Designing a nanobody against a WYL domain-containing protein

The target is a WYL domain-containing protein from Methylobacteriaceae.

Target sequence: MGFRRFHPGDGPSSRSRRAPAPASDGGVRSVWRTLPLEGRFEVVYEDARGAWTTRTLDARELRLGPGRTLLGGIDRAHGLYRGLRADRIRRLTEPASGTRIETGILDWLLVHAEAQRKARSARIPRRAA

Starting nanobody, numbered sequentially along the chain: QVQLQESGGGLVQAGGSLRLSCAASGRLLRGYAIGWFRQAPGKEREFVAAVQRLFGITYNADSVKGRFTISRDNAKNTVSLQMNSLKPEDTAVYYCAAARILSTTVGQYDYWGQGTQVTVSS

Every structure and binding outcome here is computed by a model, not measured.

Round 1. Is the binder predicted to hold the target more tightly or more loosely with Leu102→Phe, Ser103→Asp and Thr104→Lys?

Prediction: Far more loosely. In the starting binder's CDR3, Leu102 makes a backbone hydrogen bond with target Gly67, Ser103 grazes that glycine, and Thr104 rests against target Val28. The variant has no reliable pose. New charges may suit this uncharged patch poorly, but the edits cannot be judged separately.

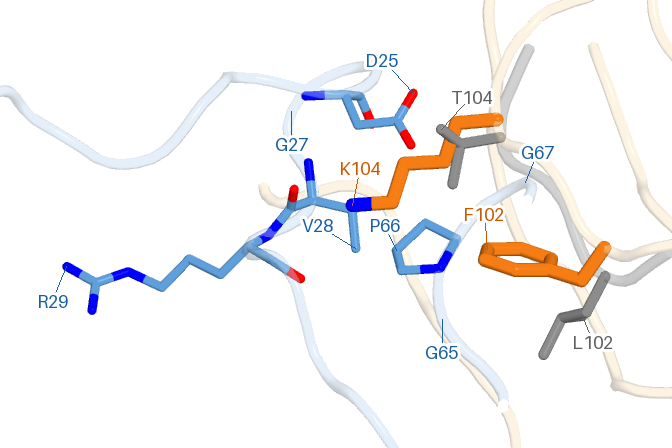
Leu102→Phe and Thr104→Lys on the earlier pose near target Val28 and Gly67, with old side chains gray, new ones orange and target residues blue. Here and below, any dashes link polar atoms that lie close in one sampled model; the text counts only contacts that most of the models share.

Round 2. How does predicted affinity change with Leu29→Ile, Ile57→Thr and Thr58→Ala?

Prediction: It falls. Binder Leu29 lay against target Asp107, while Ile57 and, faintly, Thr58 met target Arg33. The binder now docks differently: Ile29 has no lasting contact, Thr57 hydrogen-bonds to target Glu61, and the Ala58 backbone bonds to target Arg60. These polar contacts apparently do not repay the loss of the original arrangement.

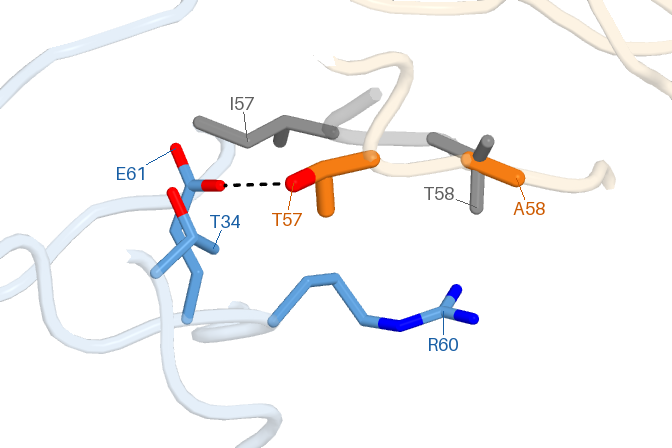
Ile57→Thr and Thr58→Ala near target Arg60 and Glu61, with the old binder laid onto the new pose.

Round 3. Would you expect Leu29→Gln, Leu54→Pro and Ser103→Lys to help the binder engage the target?

Prediction: No, they should hinder it severely. The model cannot place this variant with confidence. Besides altering the binder's contacts with target Asp107 and Gly67, the edits remove Leu54 from Leu110 and Val111 on the target's helix. Proline may shorten that hydrophobic reach and distort CDR2.

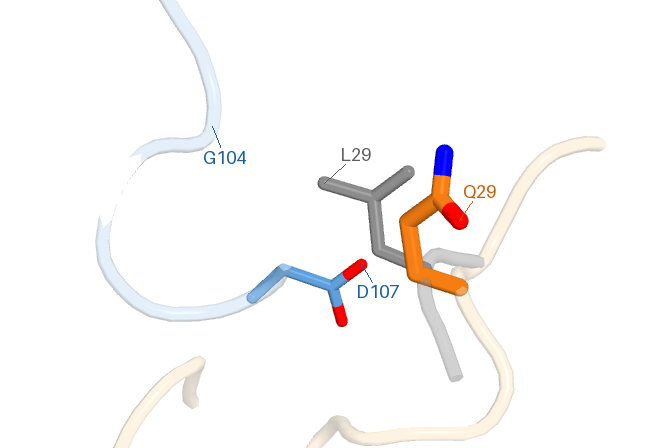
Leu29→Gln on the earlier pose, near target Gly104 and Asp107.

Round 4. Are Leu29→Asn, Phe55→Lys and Arg100→Asp likely to improve, impair or maintain binding?

Prediction: They likely impair it greatly, and no dependable pose emerges. Binder Phe55 covered target Leu35, Leu110, Ala113 and Glu114, a mostly nonpolar surface where lysine's charge could be costly. The binder also loses Leu29 beside target Asp107, and reverses the charge of Arg100, which only brushed target Leu106.

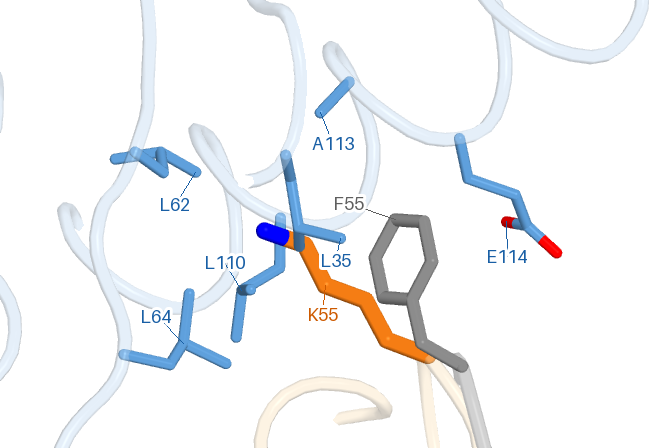
Phe55→Lys on the earlier pose, near target Leu35, Leu110, Ala113 and Glu114.

Round 5. With Arg30→His, Phe55→Thr and Tyr59→Asp, is modelled binding tighter or looser than for the running best?

Prediction: Much looser, with the pose left uncertain. Binder Arg30 formed a salt bridge with target Glu114, which mostly neutral histidine is unlikely to keep. Tyr59 lay across target Val28, Val31 and Pro66 and hydrogen-bonded to the Val31 backbone. Replacing both it and Phe55 with small polar residues plausibly strips away too much nonpolar contact.

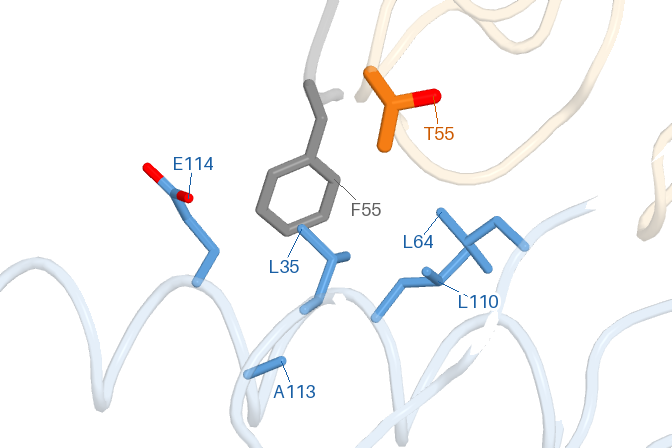
Phe55→Thr near target Leu35, Leu110, Ala113 and Glu114.

Round 6. What happens to predicted affinity with Tyr59→Trp, Arg100→Ser and Leu102→Phe?

Prediction: It rises, and this variant becomes the running best. Binder Trp59 gives up target Pro66 but keeps Val28, Val31 and the hydrogen bond. Phe102 retains the backbone bond to target Gly67 and adds contact with Gly65 and Pro66. Ser100, like the arginine, only skims target Leu106. Broad rings seem to suit this surface, though no edit is isolated. Phe102 is evidently tolerable, which casts suspicion on its companions in round 1.

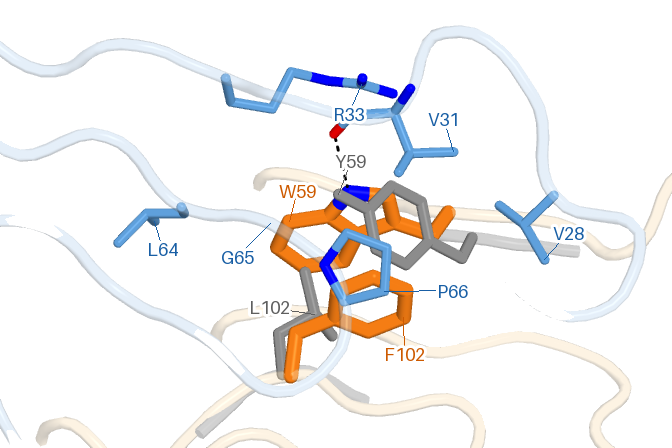
Tyr59→Trp and Leu102→Phe near target Val28, Val31, Gly65 and Pro66.

Round 7. Should Leu29→Tyr, Trp59→Asp and Ile101→Val help the binder engage?

Prediction: No, engagement should suffer badly. No trustworthy pose remains. Aspartate again replaces a ring facing the target's valines, while Val101 offers less to target Gly67 and Leu106 than isoleucine did. Either loss could matter, as could the bulkier Tyr29 beside target Asp107.

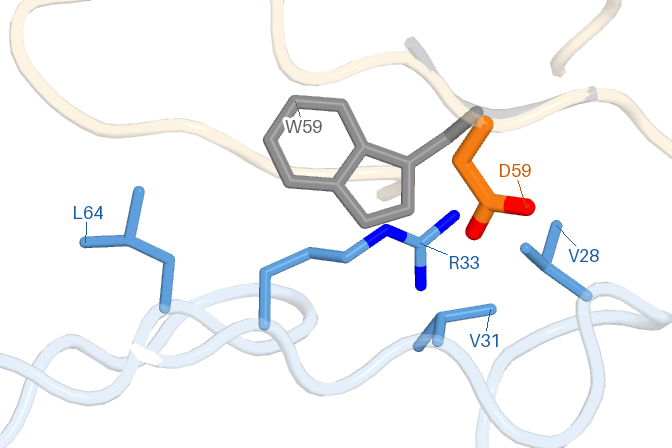
Trp59→Asp on the earlier pose, near target Val28, Val31, Arg33 and Leu64.

Round 8. Estimate whether Gly31→Lys, Phe102→Ile and Ser103→Asn improve, impair or maintain binding.

Prediction: They likely impair it sharply, leaving the binder without a clear placement. Binder Gly31 made a backbone hydrogen bond to target Asp107. Lysine might seem a natural partner for that acid, but it does not rescue this combination. Isoleucine may cover target Gly65 and Pro66 less well than a flat ring, and Asn103 may crowd target Gly67.

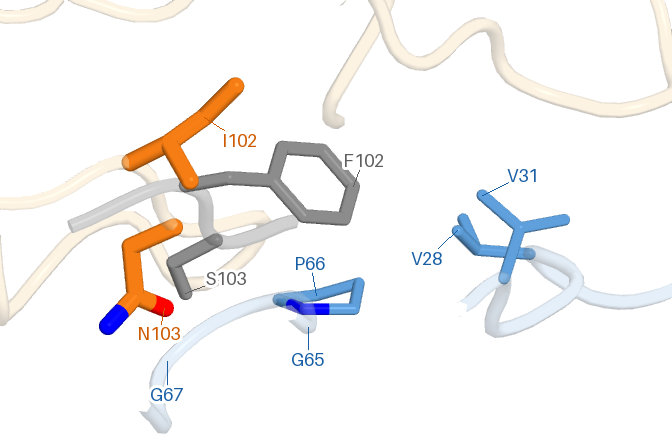
Phe102→Ile and Ser103→Asn near target Gly65, Pro66 and Gly67.

Round 9. Do Leu54→Phe, Ser100→Arg and Ser103→Asp give tighter or looser predicted binding?

Prediction: Far looser. The pose shifts, and binder Phe54 meets target Asp107, whereas leucine sat on Leu110, Val111 and Glu114. Arg100 makes no stable contact. Asp103 gains target Pro66 and a hydrogen bond to the Gly67 backbone, and binder Arg53 pairs with Asp107. However, binder Leu29 leaves Asp107 and Arg30 loses its bridge to target Glu114. The original grip on the helix seems worth more than the new bonds.

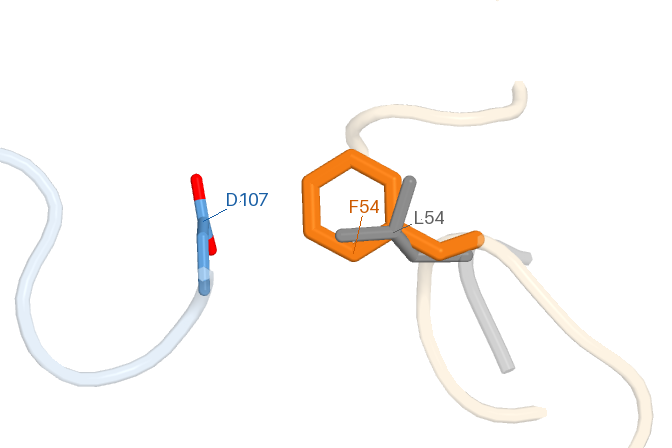
Leu54→Phe near target Asp107, with the old binder laid onto the new pose.

Round 10. Describe the change in predicted affinity from Leu54→His, Phe55→Asp and Thr58→Trp.

Prediction: It falls steeply, and the model settles on no pose. Binder Leu54 and Phe55 together covered the nonpolar face around target Leu110. Both turn polar, and Asp55 might also be repelled by target Glu114. Thr58 bonded to target Arg33 through its backbone, so tryptophan's role is unclear.

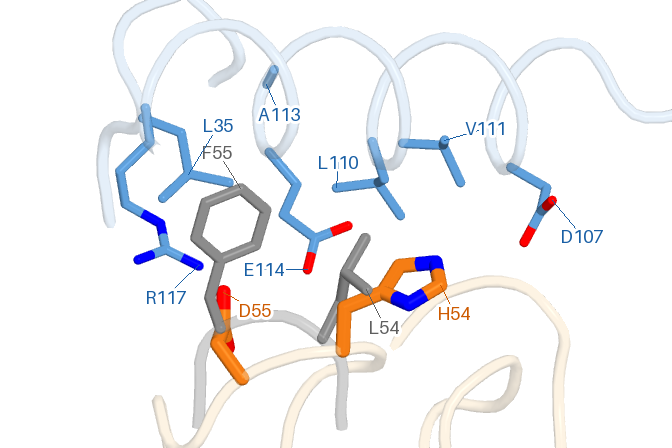
Phe55→Asp and Leu54→His on the earlier pose, near target Leu35, Leu110, Val111 and Glu114.

Round 11. Would you expect Leu29→Pro, Phe55→Val and Phe102→Leu to aid engagement?

Prediction: No, they should be a major hindrance. The binder's position becomes uncertain. Valine is hydrophobic but probably too short to span target Leu35 to Arg117 as Phe55 did. Leu102 removes the ring from target Gly65 and Pro66, and Pro29 may reshape CDR1.

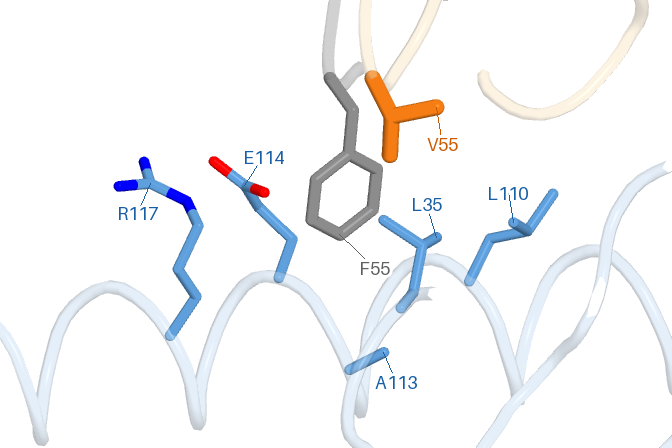
Phe55→Val near target Leu35, Leu110, Ala113, Glu114 and Arg117.

Round 12. Is binding likely to be improved, impaired or maintained by Leu29→Arg, Gln52→Thr and Thr58→Trp?

Prediction: It is likely much impaired, with no convincing pose. Binder Gln52 only grazed target Leu64 and Leu110, Thr58 bonded through its backbone, and Arg29 could in principle pair with target Asp107. The old contacts do little to explain so large a loss.

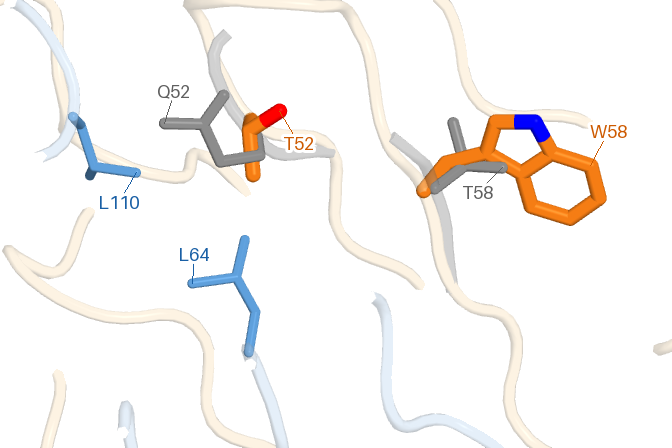
Thr58→Trp and Gln52→Thr on the earlier pose, near target Leu64 and Leu110.

Round 13. Is the Leu29→Phe variant predicted to bind more tightly or more loosely than the running best?

Prediction: Far more loosely. This edit alone leaves the model unsure of the pose. Leucine's modest contact with target Asp107 hardly accounts for that, so it may also support the shape of CDR1. Earlier variants that changed position 29 therefore say less about their other edits than they seemed to.

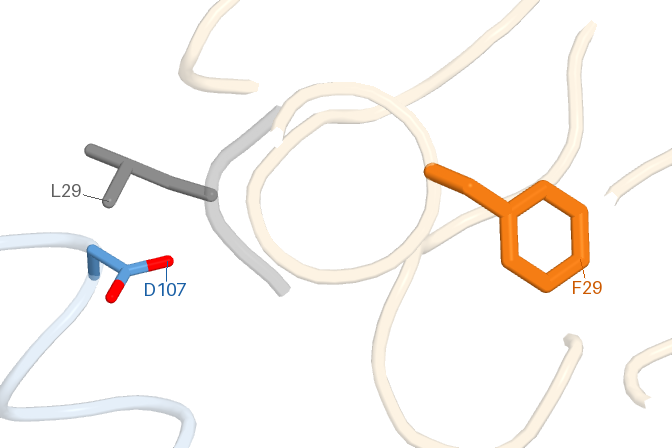
Leu29→Phe on the earlier pose, beside target Asp107.

Round 14. How does predicted affinity respond to Arg30→Leu, Phe55→Gly and Ser100→Leu?

Prediction: It drops heavily, and no pose is credible. Binder Leu30 cannot form a salt bridge with target Glu114, and Gly55 has no side chain to cover target Leu35 and Leu110. These losses probably outweigh any relief from removing Arg30's charge near target Lys118, or anything Leu100 offers target Leu106.

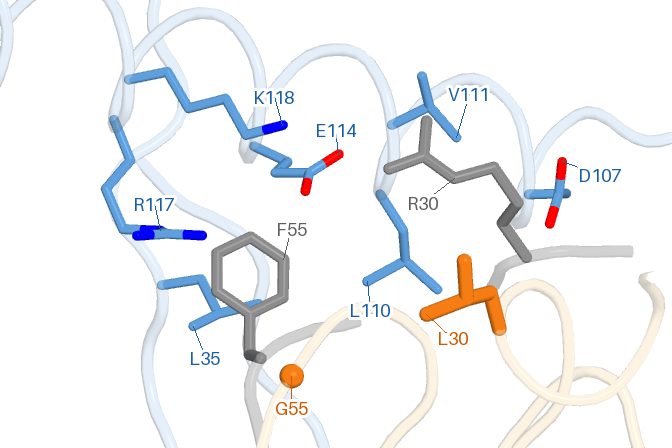
Phe55→Gly and Arg30→Leu on the earlier pose, near target Leu35, Leu110, Glu114 and Lys118.

Round 15. Would you expect Ala33→Thr to help the binder engage the target?

Prediction: Yes, it should help, and it is carried into the running best. Neither residue at this CDR1 position touches the target consistently, and binder Ile101 even loses contact with target Leu106. The contacts do not explain the gain, though threonine may steady the binder's loops.

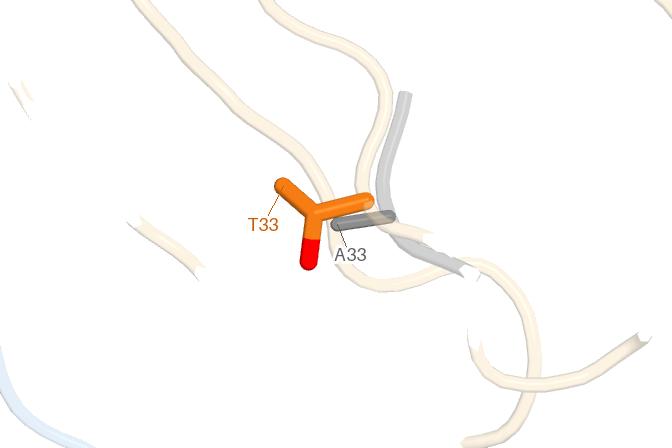
Ala33→Thr, with no target residue close enough to be drawn.

Round 16. Estimate whether Gly31→Leu, Ser100→Lys and Ser103→Gly improve, impair or maintain binding.

Prediction: They likely improve it, and all are kept. Binder Leu31 trades a backbone hydrogen bond for side-chain contact with target Asp107 and Val111. Lys100 forms a salt bridge with Asp107, and Gly103 lightly touches target Pro66 and Gly67. Binder Ile101 gains target Arg68 and Leu106, and Asp62 bonds to the backbone of target Arg29. Meanwhile, binder Leu29 leaves Asp107 and Leu54 leaves Val111. The added packing and charge pairing plausibly help, but the credit cannot be divided.

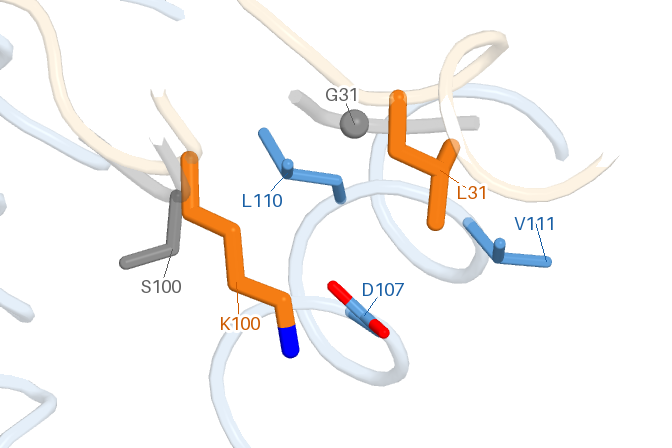
Gly31→Leu and Ser100→Lys near target Asp107, Leu110 and Val111.

The best design overall carries Gly31→Leu, Ala33→Thr, Tyr59→Trp, Arg100→Lys, Leu102→Phe and Ser103→Gly. It is predicted to bind far better than the starting nanobody, with a confidently modelled interface.

Final sequence: QVQLQESGGGLVQAGGSLRLSCAASGRLLRLYTIGWFRQAPGKEREFVAAVQRLFGITWNADSVKGRFTISRDNAKNTVSLQMNSLKPEDTAVYYCAAAKIFGTTVGQYDYWGQGTQVTVSS

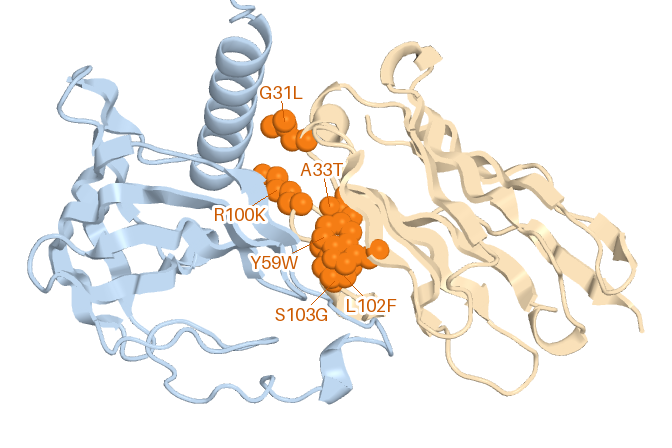
The final complex, with the target pale blue, the binder pale orange and side chains that differ from the start as orange spheres.

The predictions favor a binder that covers the target's helix with hydrophobic side chains and pairs with its acids. Binder Leu31, Leu54 and Phe55 cover the face around target Leu110 and Val111, while Arg30 and Lys100 meet target Glu114 and Asp107. On the target's neighboring loops, they favor rings: binder Trp59 against Val28 and Val31, and Phe102 against Gly65 and Pro66. Binder Ile57 and Ile101 add nonpolar contact, Asp62 pairs with target Arg29, and the backbones of Thr58 and Phe102 bond to target Arg33 and Gly67.

The predictions also favor threonine at binder position 33 and leucine over phenylalanine at 29, the only choices tested alone. More tentatively, they argue against any other replacement of Leu29, polar residues or added bulk at 54, losing the ring at 55, aspartate at 59, losing Arg30, and anything larger than serine at 103.